# Design review: a minibinder against DinB

The target was the putative damage-inducible protein DinB from Thermoactinomycetaceae.

Target sequence: MTKEEYLNDWKRSRAYTRNVMEAMPEDRADFRPADGMMSFREQLLHILYAEEWFLRGILENDWEQRSEFTAENHPDLPSVKAAYPSASERHWKWIEGMEDLEELVKTPLSDQPIPKKTLLRKLVGHEIHHRGQLIVYLRMCGAEPPAYQV

Starting binder sequence: HRRRLSARDRDRARFIARLLRRLRRRASNNPSFSRRVDRIVERFERRIEEIEAASSSSSSSAARRRRSLSTQQRYRLLFMIEMLEEDLAAEQQQ

All structures and binding outcomes here were computed predictions, and none was measured.

## 1. Q72S

Binder Q72, in helix 3, lay against target Y49 and R66 and hydrogen-bonded to Y49 and the S67 backbone. Q72S was predicted to enhance affinity and became the template, the best design so far, on which subsequent changes were made. Serine gave up the hydrogen bonds but kept the packing, suggesting that a small residue fitted more comfortably.

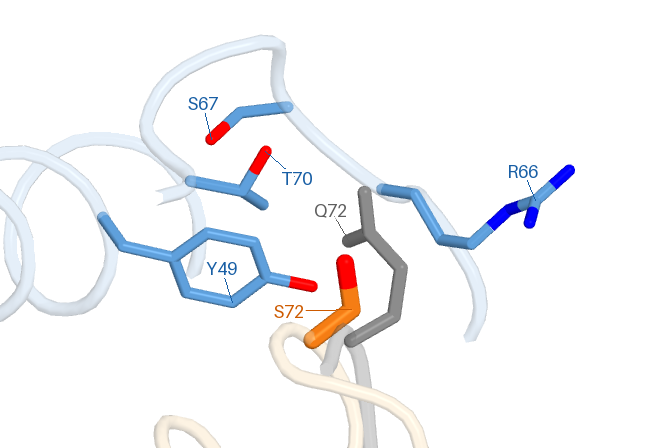
Q72S beside target Y49, R66, S67 and T70, with the old side chain gray, the new one orange and target residues blue. The close-ups each come from a single predicted structure, whose polar contacts are dashed; the text follows the consensus of the predictions, so the two can differ.

## 2. L69D

Binder L69, in helix 3, had no lasting contact with the target. Adding L69D was expected to make binding far tighter, and it joined the template. Aspartate formed a salt bridge with target R66, a charge pairing that probably drove the gain. Binder S68 also acquired a hydrogen bond to target T70.

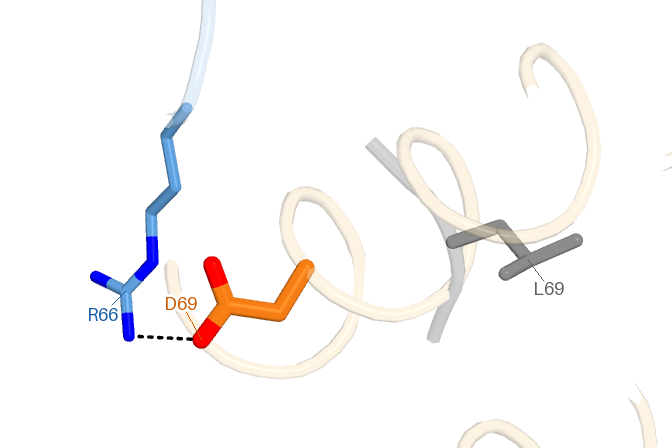
L69D beside target R66, with the old binder superimposed on the new pose.

## 3. R76I

Binder R76, in helix 3, rested on target Y49 and W53 and hydrogen-bonded to Y49 and the Q65 backbone. With R76I, predicted affinity fell sharply, so the template stood. Isoleucine still touched both rings, but its side chain could not form hydrogen bonds, a likely cost in this template.

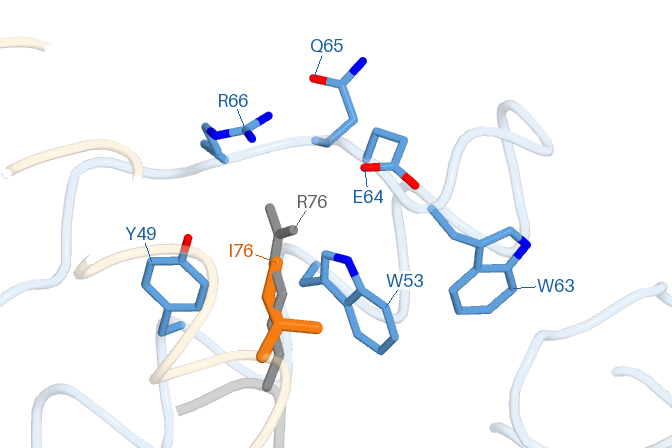
R76I among target Y49, W53, Q65 and R66.

## 4. R12S

Binder R12, in helix 1, formed a salt bridge with target E42 near the like-charged target R32. According to the model, R12S left binding essentially unaffected, and it was not kept. Serine made no lasting contact, but binder R8 took over the bridge, perhaps compensating.

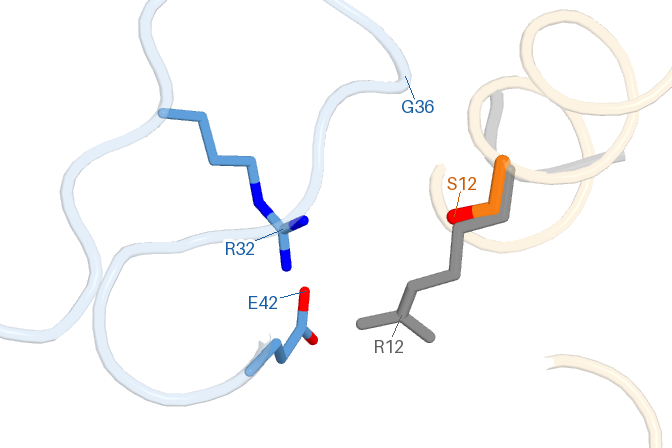
R12S near target R32, G36 and E42.

## 5. Y75N

Binder Y75, in helix 3, nestled against target L45, H46 and Y49. Y75N was a strongly affinity-reducing change in the prediction and was dropped. Asparagine reached only Y49, and was probably too small and polar to replace the ring.

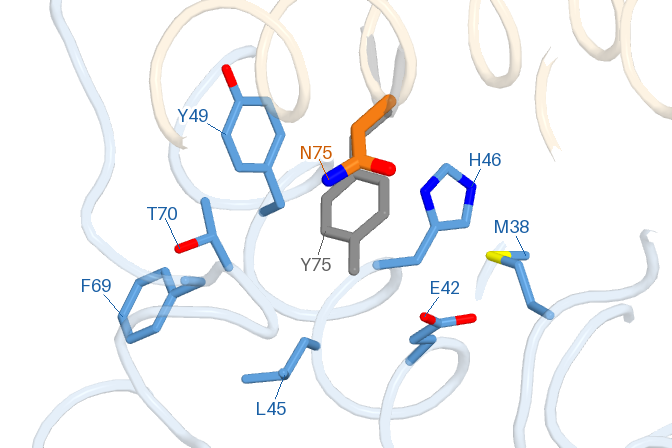
Y75N among target M38, L45, H46 and Y49.

## 6. E50D, Y75N and R76I

Binder E50, in helix 2, had no regular target partner, while Y75 and R76 both leaned on target Y49 and its neighbors. Adding E50D, Y75N and R76I was expected to make binding far weaker, and the template stayed. N75 hydrogen-bonded to target Y49, and I76 touched only target W53. Both changes had been costly alone, and the new bonds apparently could not compensate.

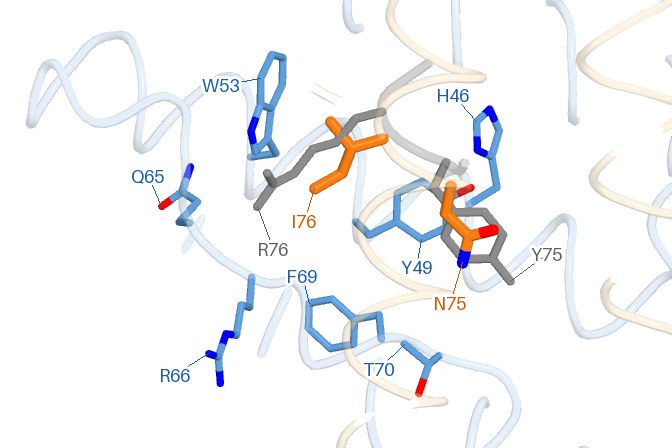
Y75N and R76I near target H46, Y49, W53 and Q65.

## 7. R64K

Binder R64, in helix 3, grazed target E72 and N73. After R64K, computed affinity held about level, and the template kept arginine. Lysine settled against E72, but retaining a positive charge at this marginal contact presumably altered little.

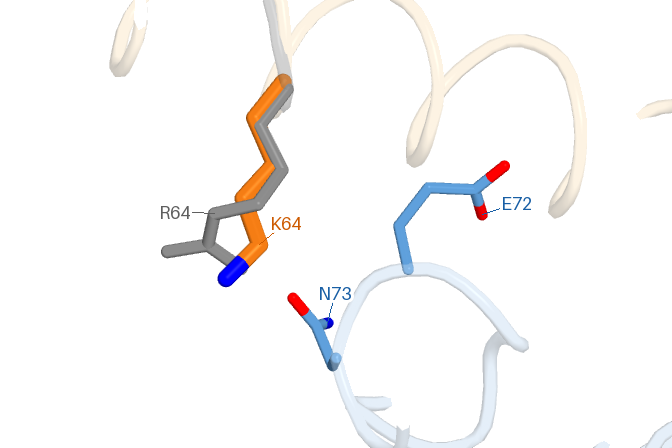
R64K beside target E72 and N73.

## 8. R67A, R76I and E82Y

In helix 3, binder R67 touched target E72, binder R76 engaged target Y49, W53 and Q65, and binder E82 hydrogen-bonded to target H126 and H130. According to the model, R67A, R76I and E82Y together increased binding, and this mutant became the template.

A67 and I76 preserved their predecessors' packing, though the R76 hydrogen bonds were gone. Y82 lay against target G125, H126 and H129 and hydrogen-bonded to the backbone of G125 and H126. Its ring may have outweighed the cost of R76I, but E82Y was never tested alone.

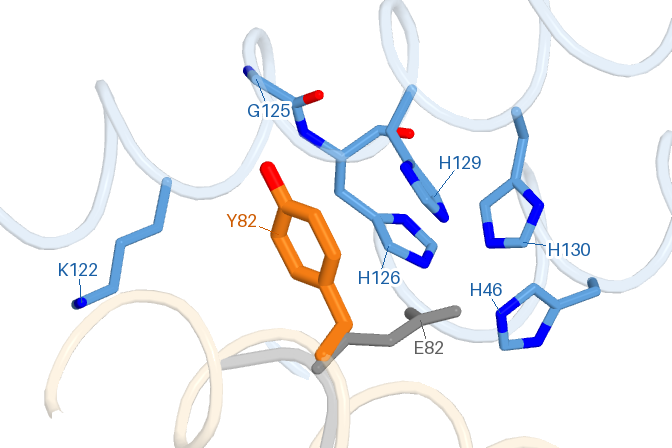
E82Y among target G125, H126, H129 and H130.

## 9. A62E

Binder A62, in helix 3, sat clear of the target. A62E was predicted to reduce affinity greatly and was discarded. Glutamate found no partner either, while binder F15 lost target G36 and M37 and other contacts rearranged. Nothing local explained the size of the loss.

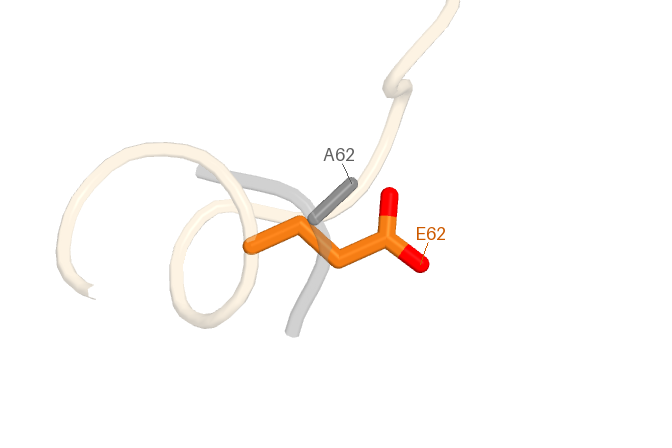
A62E, with no target residue close enough to draw.

## 10. R8Q

Binder R8, in helix 1, lay against target R32 despite their shared positive charge. Adding R8Q was expected to weaken binding, so arginine stayed. Glutamine only brushed R32, suggesting that the lost packing mattered more than any relief of repulsion.

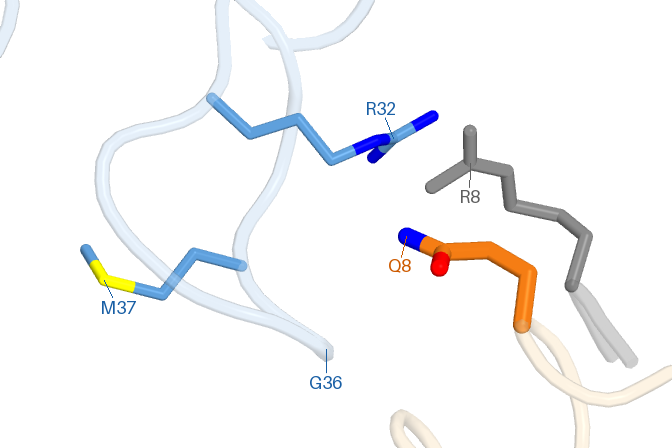
R8Q near target R32, G36 and M37.

## 11. V41E

Binder V41, in helix 2, made no persistent target contact. With V41E, predicted affinity was roughly unchanged, as was the template's standing. Glutamate also stayed off the interface. Elsewhere, binder R35 gained a salt bridge to target D111 and binder R36 lost a hydrogen bond to target S110, among shifts that may have canceled out.

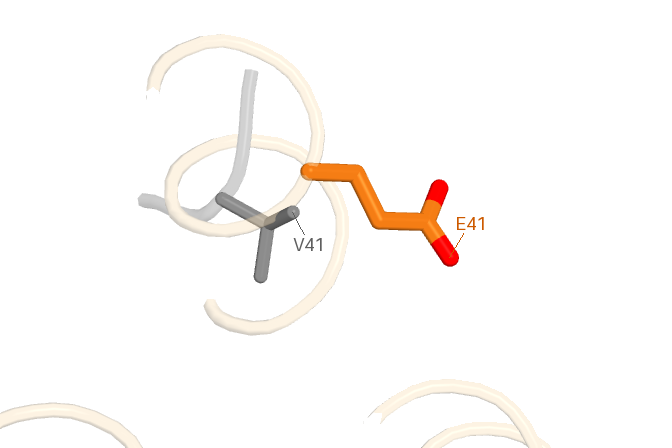
V41E, with no target residue within drawing range.

## 12. Y82N

Binder Y82 covered target G125, H126 and H129. In the model, Y82N decreased binding severely, and it was rejected. Asparagine lost the backbone hydrogen bonds and merely skimmed H129, supporting the inference that tyrosine's reach and broad ring mattered to this template.

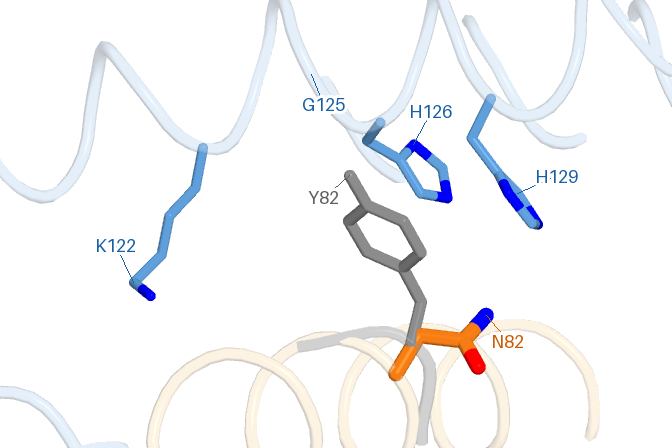
Y82N beside target K122, G125, H126 and H129.

## 13. D11A

Binder D11, in helix 1, touched the similarly negative target D35. D11A was predicted to be about affinity-neutral and was not carried forward. Alanine kept the contact without the charge, so any repulsion there was probably mild.

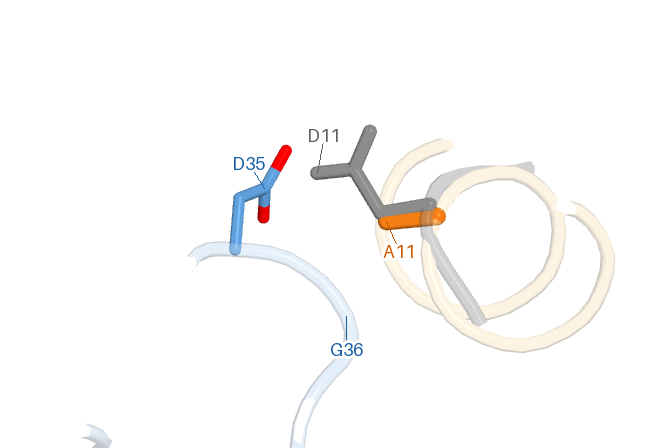
D11A beside target D35 and G36.

## 14. E86V

Binder E86, in helix 3, had paired with target K122 at the start but had no stable partner in this template. Adding E86V was expected to make binding little different, and glutamate stayed. Valine also made no lasting contact, consistent with a position that now contributed little.

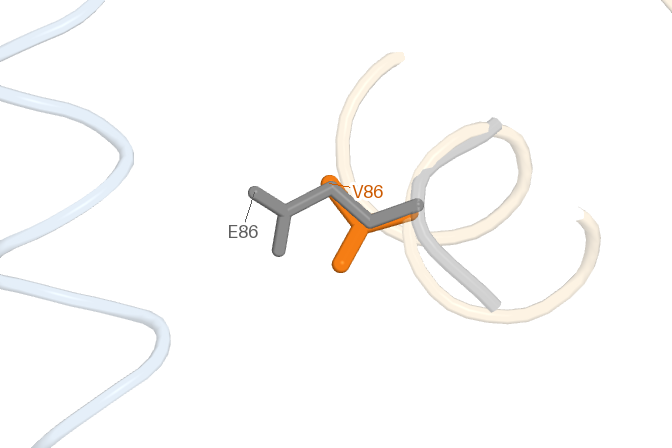
E86V, with no target residue near enough to show.

## 15. R8Q, F15Y and Y75N

Binder R8 touched target R32, and binder F15, also in helix 1, touched target G36 and M37. Binder Y75 by now contacted target M38, L45, H46, Y49, T70 and A71. As a result of R8Q, F15Y and Y75N, modelled affinity decreased, and the mutant was set aside.

Q8 hydrogen-bonded to target E42 and Y15 retained the old packing, but N75 scarcely reached target H46. R8Q and Y75N had each hurt alone and probably did so here; the effect of F15Y could not be separated.

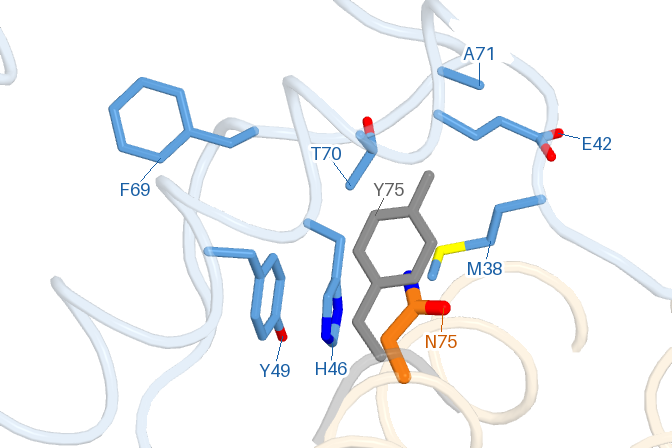
Y75N among target M38, H46, Y49, T70 and A71.

## 16. Y75K

Besides its broad packing, binder Y75 hydrogen-bonded to target H46 and the A71 backbone. Y75K was computed to be strongly affinity-reducing, and tyrosine remained. The mutant could not be placed reliably on the target, so its contacts were unknown. A flexible, charged chain was plausibly a poor substitute for the ring.

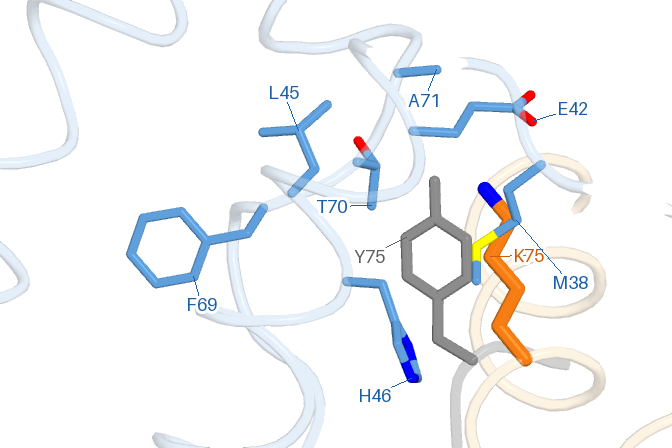
Y75K with target M38, L45, H46, T70 and A71.

## 17. F79I

Binder F79, in helix 3, sat among target A50, W53, F54 and H126. Adding F79I was expected to make binding much weaker, and the template stood. The binder shifted, with isoleucine touching target H46, Y49, A50 and W53. The shorter, branched side chain probably could not fill the largely aromatic pocket.

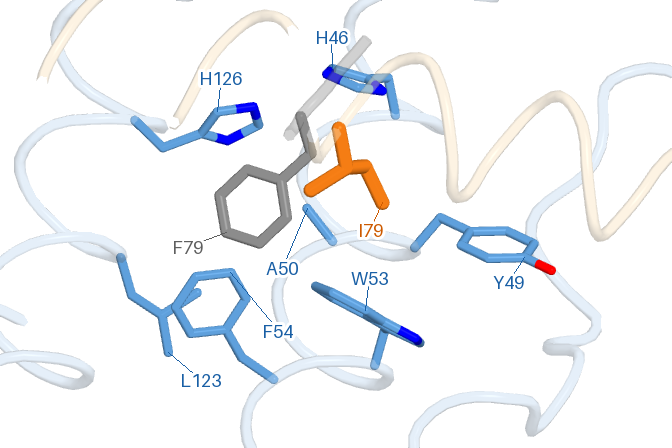
F79I among target H46, Y49, A50, W53, F54 and H126.

## 18. H1G, R64K and L88V

Binder H1, at the N-terminus, and L88, in helix 3, lacked stable target contacts, while binder R64 lightly touched target E72 and N73. According to the model, H1G, R64K and L88V together decreased binding, and none was kept.

K64 met target E72, while G1 and V88 stayed off the interface. Binder I40 lost target L109, and binder M83 traded target F54 for H126. R64K had been neutral in an earlier template, hinting at an indirect effect of the other changes, but the cause remained unclear.

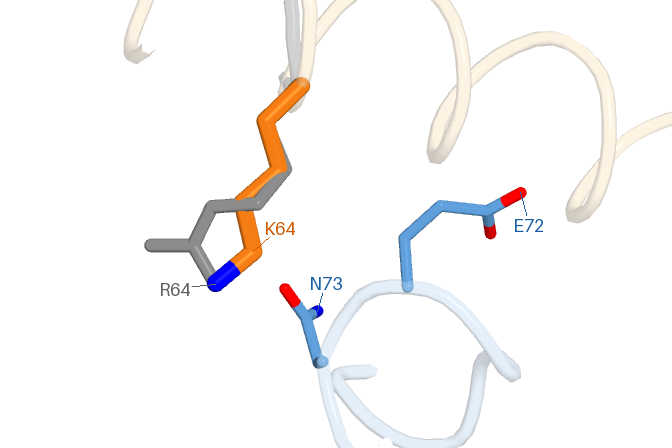
R64K near target E72 and N73.

## The final design

The best design was mutant 8, which carried R67A, L69D, Q72S, R76I and E82Y. It had a confidently modelled interface and was predicted to bind far better than the starting binder.

Final binder sequence: HRRRLSARDRDRARFIARLLRRLRRRASNNPSFSRRVDRIVERFERRIEEIEAASSSSSSSAARRRASDSTSQRYILLFMIYMLEEDLAAEQQQ

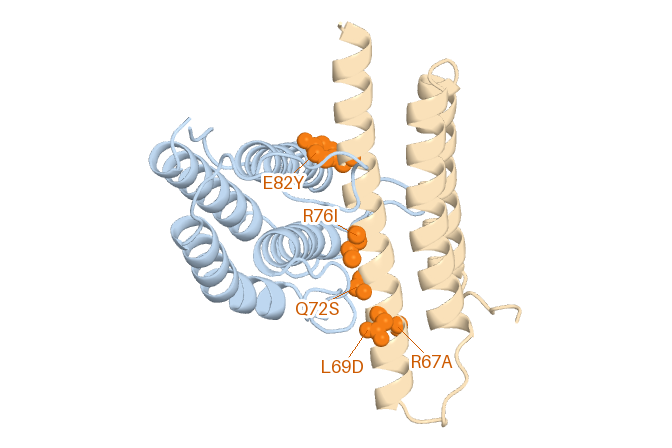
The final complex, with the target pale blue, the binder pale orange and side chains that differ from the start as orange spheres.

## What this target wanted from a binder

The predictions favored an interface carried by aromatic residues on binder helix 3: Y75 against target M38, L45, H46 and Y49; F79 against target A50, W53, F54 and H126; and Y82 against target G125, H126 and H129. They also favored a small serine at binder position 72 and an acidic aspartate at 69, opposite target R66. At position 76, isoleucine succeeded only alongside R67A and E82Y, and arginine was strongly preferred in the only isolated comparison.

Around this core, binder M80, M83 and L84 covered target L109, and binder R39, R47 and D87 formed salt bridges with target D111, E64 and K122, respectively, though none of these binder positions was varied. The single changes tried at binder positions 11, 12, 41, 64 and 86 made little predicted difference.

The predictions argued against replacing the core rings with smaller or charged side chains, swapping binder R8 for glutamine merely to remove a like charge, and assuming that a position without target contacts, such as binder A62, was free to change.